# Editing a minibinder against the exodeoxyribonuclease 7 small subunit

The target was the exodeoxyribonuclease 7 small subunit from the Bacteroidota/Chlorobiota group.

Target sequence: MAKTKEQPSLEDQLRRLEDIARMLDAGDQPLDAQLKAFEEGMKLAADCRSYLTNAELTIERLTGDVRPEA

Starting minibinder: SEEKFKEVEELIEIIRKKAEILEKNPFFLDFVYIARLLLRGARKLAGFYPTDEVYDFLLDKLSTLLAKIDVVLERFRRVMAREKKAKKENNN

The predicted pose of the binder on its target:
């Protein structure tokens, strides 16, 4: 079934990264393909924003560093 | 070149050590896993294609990864410092 492609979940990002890692481990692709795959892996690391946002929210709860709102 | 290869290896080792610091907090485990997979991939690329072109590419990308890790580490250090101070004040 077709998935909505508006925003990948963390699981989807990790699965793609694991596929990239397997491709790089095998080393049987042309150099250009391997460089593009590594760059995609870098983008996946940068796009783990939801993961970092959740970590920041957890930190705010632990510290009580939440500003009151009107 | 050997100089650029050494720079790549140094960046990989710096990133690995900083990821070990983040691993102590379970909130960062997925990020640490991502970083470790990228480091493994970087070593494979440098091994299969030991050329200055690949080394320059890796130096650029690994420097970007290190900058992101440093931001995360600074936030982590702030949280730990706040918790340590709060615990000292309530240690009775």
């Amino acid at each position: 079934m077709a998935k909505t492609k508006e925003q990948p979940s963390l699981e989807d990002q990790l699965r793609r990264l694991e596929d990239i890692a397997r491709m790089l481990d095998a080393g049987d692709q042309p150099l250009d393909a391997q460089l593009k795959a590594f760059e995609e892996g870098m983008k996946l690391a940068a796009d783990c924003r939801s993961y970092l946002t959740n970590a920041e929210l957890t930190i705010e709860r632990l510290t009580g560093d939440v500003r009151p709102e009107a | 070149s050997e100089e650029k290869f050494k720079e790549v290896e140094e960046l990989i080792e710096i990133i690995r050590k900083k990821a070990e610091i983040l691993e102590k907090n379970p909130f960062f485990l997925d990020f640490v896993y991502i970083a470790r997979l990228l480091l493994r991939g970087a070593r494979k690329l440098a091994g299969f294609y030991p050329t200055d072109e690949v080394y320059d590419f890796l130096l650029d990308k690994l420097s970007t990864l290190l900058a992101k890790i440093d931001v995360v580490l600074e936030r982590f250090r702030r949280v730990m410092a706040r918790e340590k101070k709060a615990k000292k004040e309530n240690n009775n």

All structures and binding effects described here were computed, and none was measured.

## Round 1: L45N

The edit L45N, in the binder's second helix, ranked worse than the starting design. Neither version could be placed reliably on the target, so no contacts explained the difference. Asparagine is more polar than leucine and less suited to a helix, and either property may have mattered. The starting design remained the parent sequence.

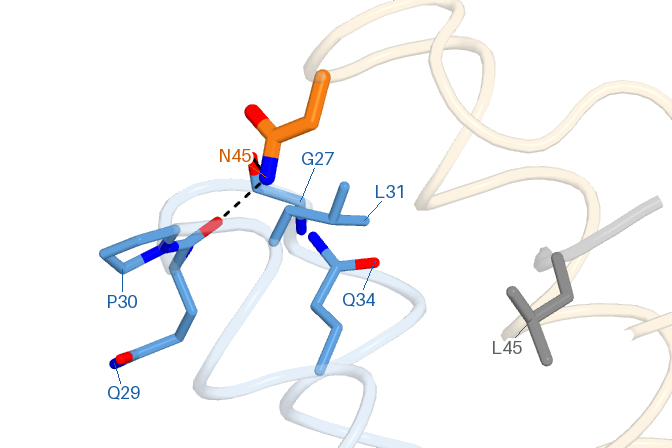
L45N near target Gly27, Gln29, Pro30, Leu31 and Gln34, with the old binder laid onto the new pose and the old side chain in gray, the new one in orange and target residues in blue. Only one of the repeated predictions is pictured each time, with dashes for its possible hydrogen bonds; the text follows the consensus of the predictions, so the two can differ.

## Round 2: D30P

With D30P, near the beginning of the second helix, the modelled interface improved. The aspartate version had no dependable placement, whereas the new design settled with its Pro30 against target Leu10. Proline disrupts the middle of a helix but is often tolerated near the start. Here it may have steadied the backbone while replacing a charge with a compact nonpolar ring. This design became the parent sequence.

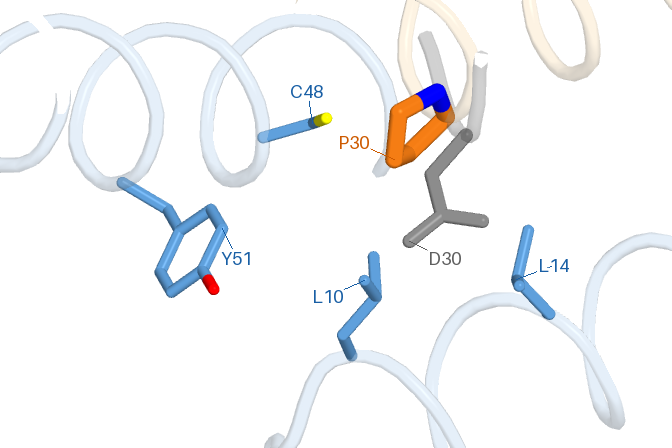
D30P with target Leu10, Leu14, Cys48 and Tyr51.

## Round 3: Y33M

Y33M, also in the second helix, was predicted to be neutral. Binder Tyr33 had rested on target Leu14 and hydrogen-bonded to Glu18, while methionine only grazed Leu17. The tyrosine's contacts therefore seemed dispensable, perhaps because an exposed hydrogen bond offers little advantage over bonding to water. The edit was not kept.

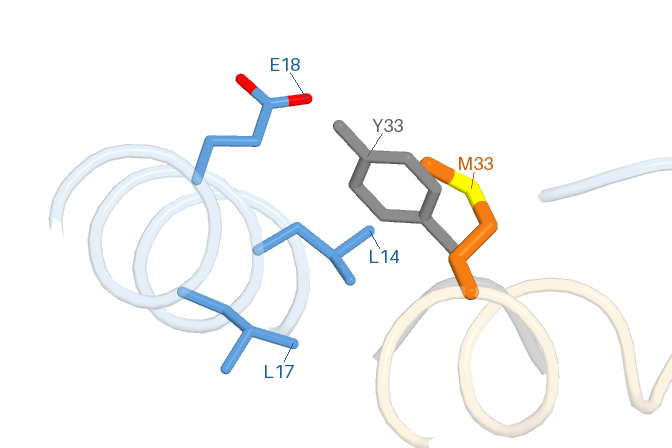
Y33M with target Leu14, Leu17 and Glu18.

## Round 4: K61Y

The predicted effect of K61Y, in the third helix, was strongly negative. Binder Lys61 had lain against target Phe38, Glu39 and Met42 and formed a salt bridge with Glu39. With tyrosine, the binding arrangement became uncertain. Lysine probably suited this mixed surface because its flexible carbon chain could cover nonpolar groups while its tip met the acid. The parent sequence kept Lys61.

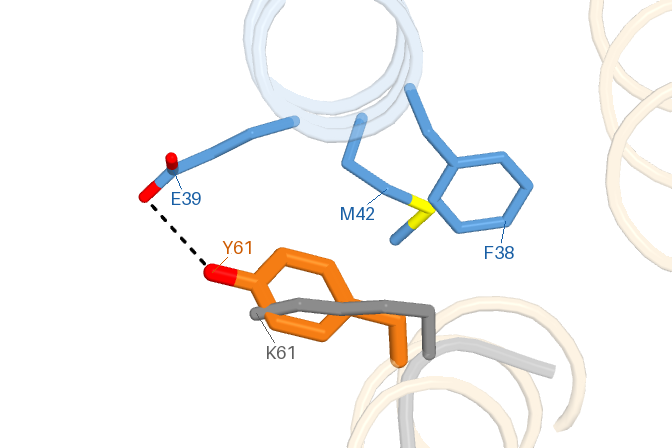
K61Y with target Phe38, Glu39 and Met42.

## Round 5: K44E

K44E, in the second helix, made the modelled interaction weaker. Binder Lys44 had touched target Leu24 and Asp25, and the glutamate version had no well-defined position on the target. Bringing a negative charge close to Asp25 was a plausible cause. The edit was discarded.

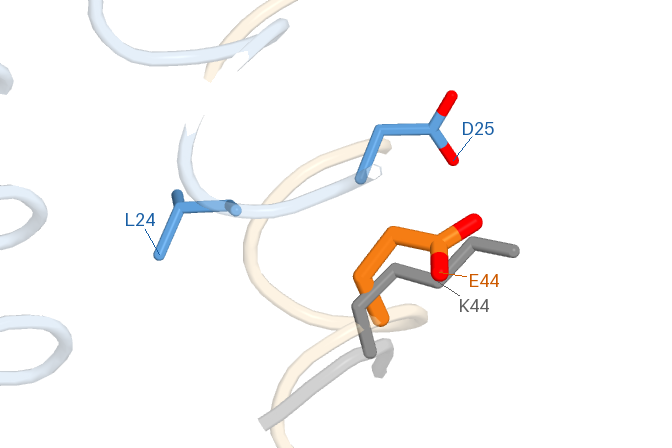
K44E with target Leu24 and Asp25.

## Round 6: K44R

At the same position, K44R ranked about level with the parent sequence. Arginine preserved the contacts with target Leu24 and Asp25, and added both a salt bridge to Asp25 and a hydrogen bond to its backbone. These brought no net predicted gain, suggesting that a long, positive side chain already supplied what the site needed. Lys44 stayed.

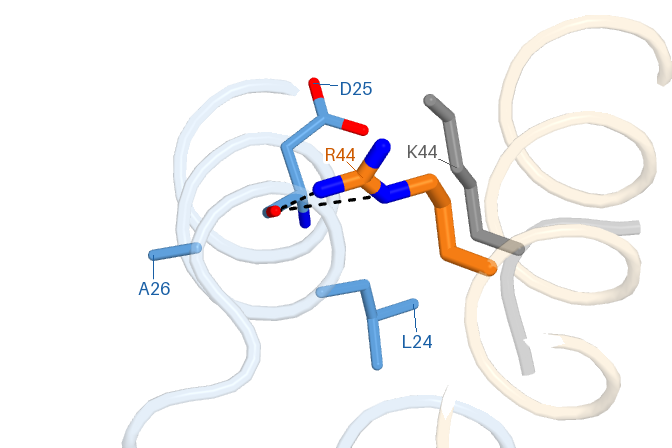
K44R with target Leu24, Asp25 and Ala26.

## Round 7: R75K

The modelled interaction was essentially unchanged by R75K, in the third helix. Lysine touched target Thr53 and Glu56, as arginine had, but lacked the salt bridge to Glu56. Elsewhere, binder Phe31 gained contact with target Arg49. Either the bridge contributed little or the two changes offset each other. Arg75 was retained.

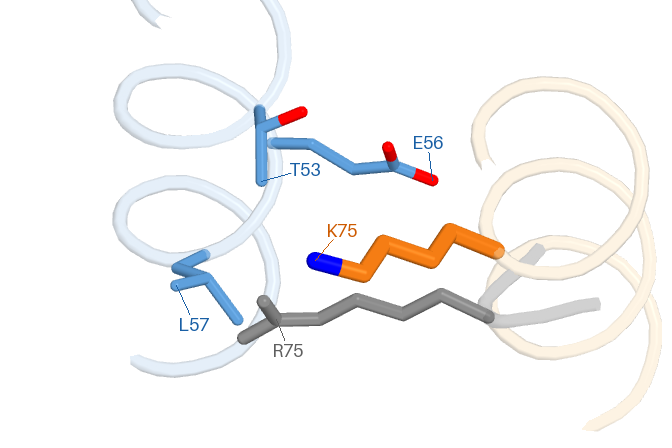
R75K with target Thr53, Glu56 and Leu57.

## Round 8: K44F

K44F was predicted to be deleterious. Where binder Lys44 had met target Leu24 and Asp25, phenylalanine left the complex without a trustworthy placement. An aromatic ring might suit a leucine neighbor, but it offers no countercharge to an aspartate. Together with the glutamate and arginine results, this pointed to a preference for positive charge. The parent sequence was unchanged.

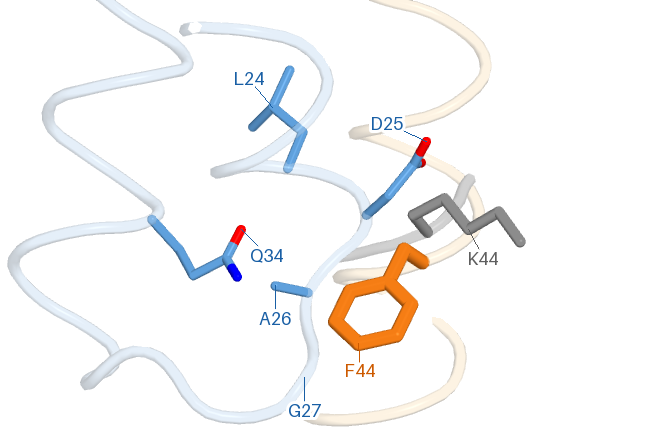
K44F with target Leu24, Asp25, Ala26, Gly27 and Gln34.

## Round 9: P30L

The modelled interface deteriorated with P30L. Binder Pro30 had sat against target Leu10, but the leucine version could not be positioned with confidence. Since both aspartate and leucine fared worse than proline, removing a charge was probably not the whole explanation for round 2. Proline's compact shape or its restraint on the backbone likely mattered, and it stayed in place.

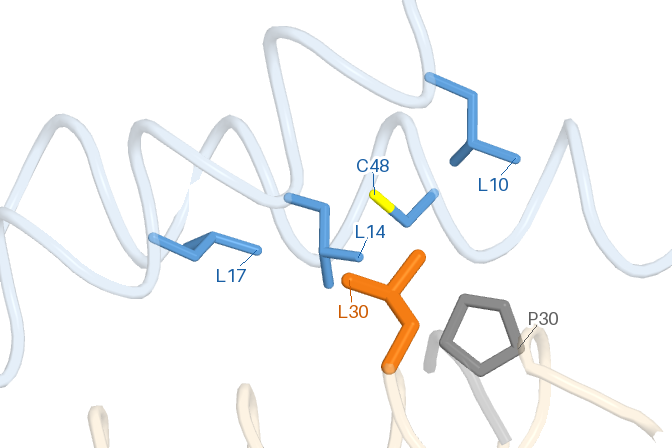
P30L with target Leu10, Leu14, Leu17 and Cys48.

## Round 10: R82Q

R82Q, far along the third helix, had no appreciable predicted effect. Neither arginine nor glutamine made a lasting contact with the target. The position appeared to lie outside the interface, where losing a positive charge mattered little. The edit was not carried forward.

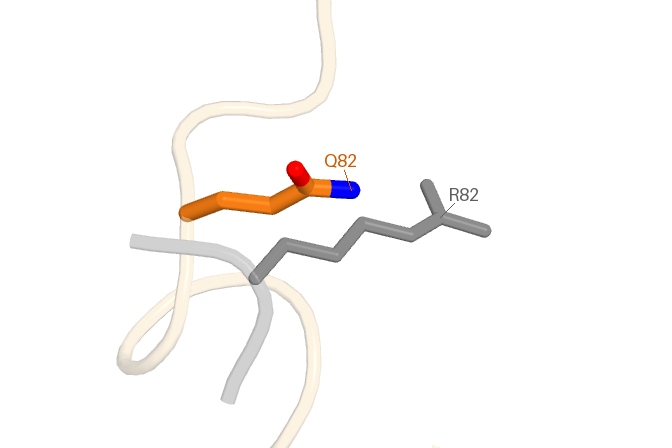
R82Q with the old binder laid onto the new pose and no target residue close enough to be drawn.

## Round 11: L58I

L58I, in the third helix, ranked worse. Binder Leu58 had leaned on target Phe38, and with isoleucine no reliable arrangement emerged. The two side chains are equal in size and similarly hydrophobic, but isoleucine branches closer to the backbone. The result suggested that shape mattered here, either for meeting Phe38 or for the binder's own helix packing. Leucine was kept.

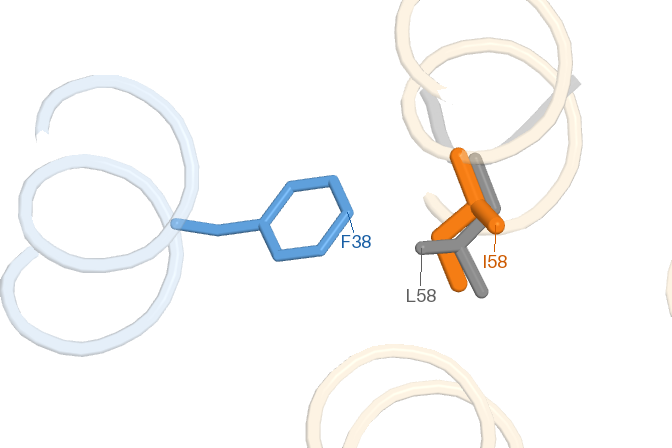
L58I with target Phe38.

## Round 12: L45Y

With L45Y, the modelled interaction became much weaker. In the parent sequence, binder Leu45 nestled among target Leu24, Gln34, Leu35 and Phe38, whereas the tyrosine version lacked a convincing placement. A larger ring with a hydroxyl probably fitted poorly into this mostly nonpolar pocket. The asparagine result in round 1, although obtained before the design had a clear pose, was also consistent with a need for a medium-sized hydrophobic residue. The edit was dropped.

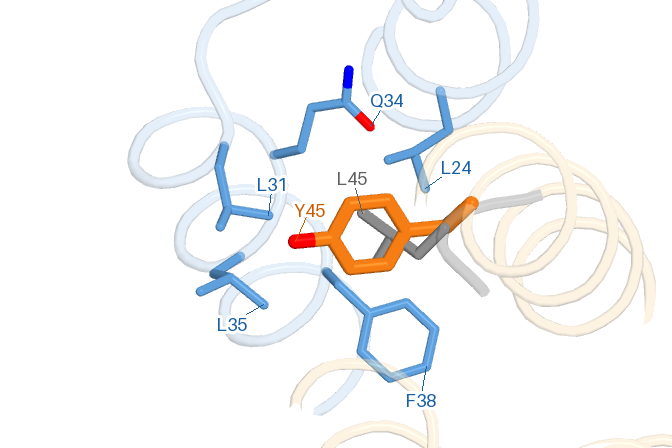
L45Y with target Leu24, Leu31, Gln34, Leu35 and Phe38.

## Round 13: K68D

K68D, in the third helix, was predicted to be strongly beneficial. Binder Lys68 had touched target Ala46 and Arg49, placing its positive charge close to the arginine's. Aspartate gave up the Ala46 contact but stayed against Arg49 and formed a salt bridge with it.

Elsewhere, binder Phe31 lost contact with target Leu52, and binder Lys44 with target Leu24. Turning a repulsion into an attraction apparently outweighed those losses. The design carrying D30P and K68D became the parent sequence.

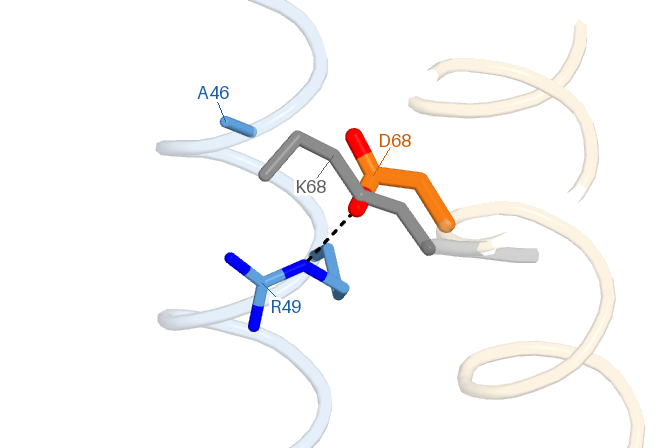
K68D with target Ala46 and Arg49.

## Round 14: L37K

For L37K, in the second helix, the predicted effect was positive. Binder Leu37 had contacted target Leu17 and Ala21, and lysine kept only Leu17. Meanwhile, binder Lys44 regained its contact with target Leu24. The new positive charge may have suited nearby target Glu18, but no salt bridge appeared, so the contacts did not fully explain the gain. L37K joined the parent sequence.

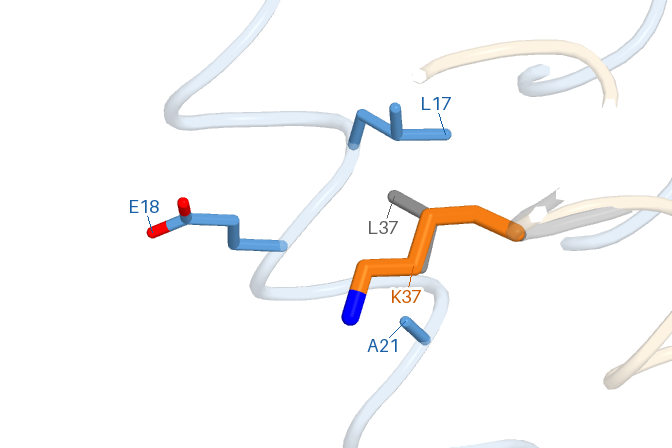
L37K with target Leu17, Glu18 and Ala21.

## Round 15: G41F

G41F, in the second helix, ranked far worse. Binder Gly41 had only brushed target Leu24 and Phe38. Phenylalanine pressed against both and also reached Ile20 and Ala21, but binder Phe48 lost its contact with target Ala26. Glycine probably allowed the helices to approach closely, and the large ring may have wedged them apart despite its added contacts. Gly41 remained.

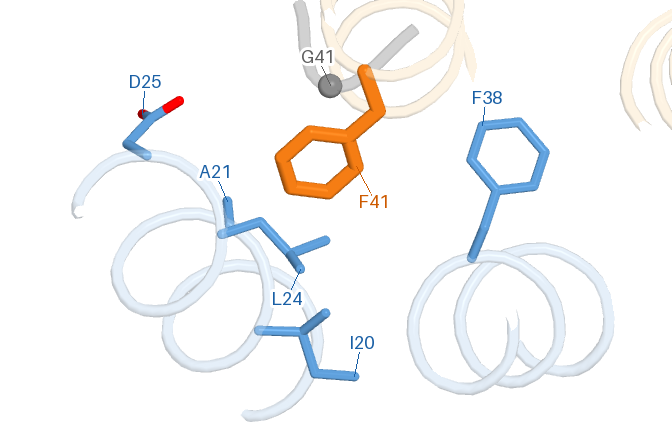
G41F with target Ile20, Ala21, Leu24, Asp25 and Phe38.

## Round 16: K44I

The modelled interface deteriorated under K44I. Isoleucine touched target Leu24 and Asp25 just as lysine had, but binder Phe48 lost contact with target Ala26 and Gly27. Touching the same neighbors was evidently not enough. Of the replacements tried here, only arginine matched lysine, supporting the inference that a flexible, positive side chain suited the region around Asp25. The edit was rejected.

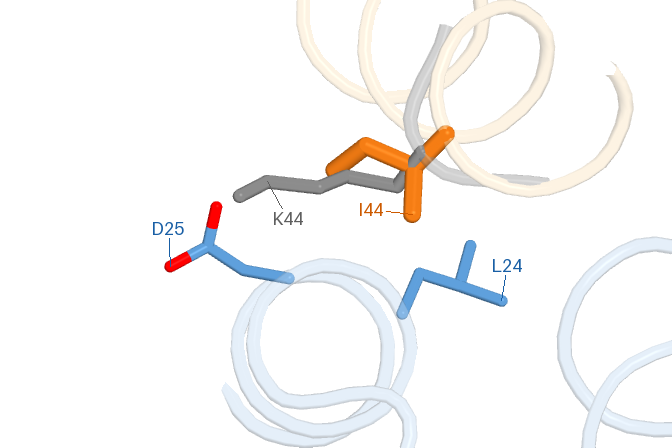
K44I with target Leu24 and Asp25.

## Round 17: Y33I

Y33I left the ranking about where it was. In this parent sequence, binder Tyr33 lay against target Leu14 and Leu17 and hydrogen-bonded to Glu18. Isoleucine made only a glancing contact with Leu17, while binder Lys37 gained a salt bridge to Glu18. That bridge may have compensated, although the neutral methionine result had already suggested a tolerant position. Tyr33 was retained.

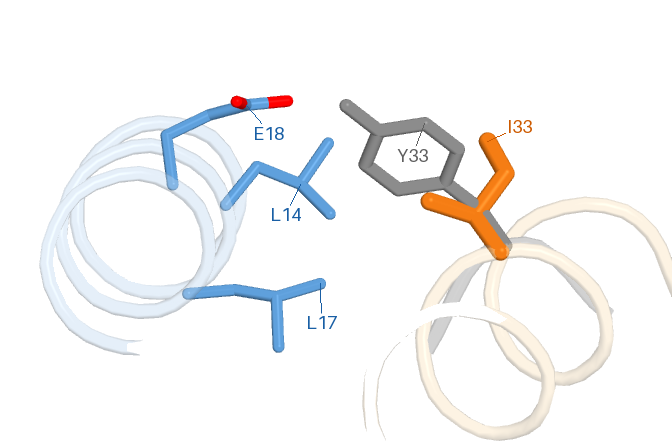
Y33I with target Leu14, Leu17 and Glu18.

## The resulting design

The best design carried D30P, K68D and L37K. It ranked far better than the starting design and had a confidently predicted interface.

Final sequence: SEEKFKEVEELIEIIRKKAEILEKNPFFLPFVYIARKLLRGARKLAGFYPTDEVYDFLLDKLSTLLADIDVVLERFRRVMAREKKAKKENNN

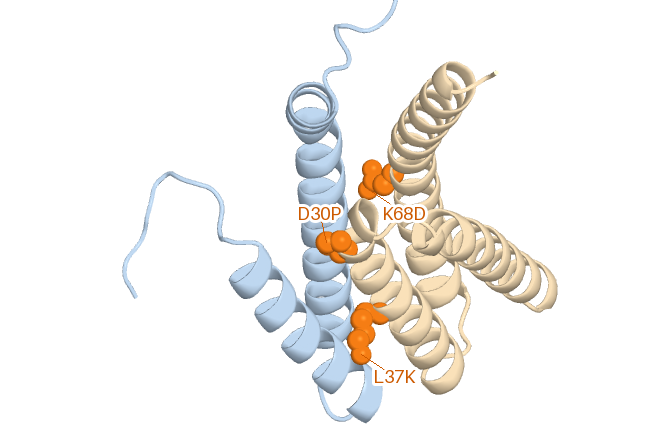
The whole final complex, with the target in pale blue, the binder in pale orange and the side chains that differ from the start as orange spheres.

## What this target wants from a binder

The predictions favored a hydrophobic face built from the binder's second and third helices. Binder Leu38, Ala42, Leu45, Phe57, Leu58 and Lys61 surrounded target Phe38. Further along the interface, binder Phe27, Phe31 and Ile34 covered a patch that included target Leu14, Leu17, Ala45, Cys48 and Leu52. Many of these positions were never edited, so their individual importance remained untested. Among those that were, the predictions preferred leucine at 45 and 58, glycine at 41 and proline at 30.

Around that face, the predictions favored complementary charges: aspartate at binder position 68 opposite target Arg49, lysine at 61 opposite Glu39, and lysine or arginine at 44 beside Asp25. Lysine was also preferred to leucine at 37, for less certain reasons. Binder positions 33, 75 and 82 tolerated the replacements tried.

The changes to avoid, according to the predictions, were aromatic bulk at binder positions 41, 45 and 61, isoleucine at 58, loss of the proline at 30 or the positive charge at 44, and a positive charge at 68 facing target Arg49.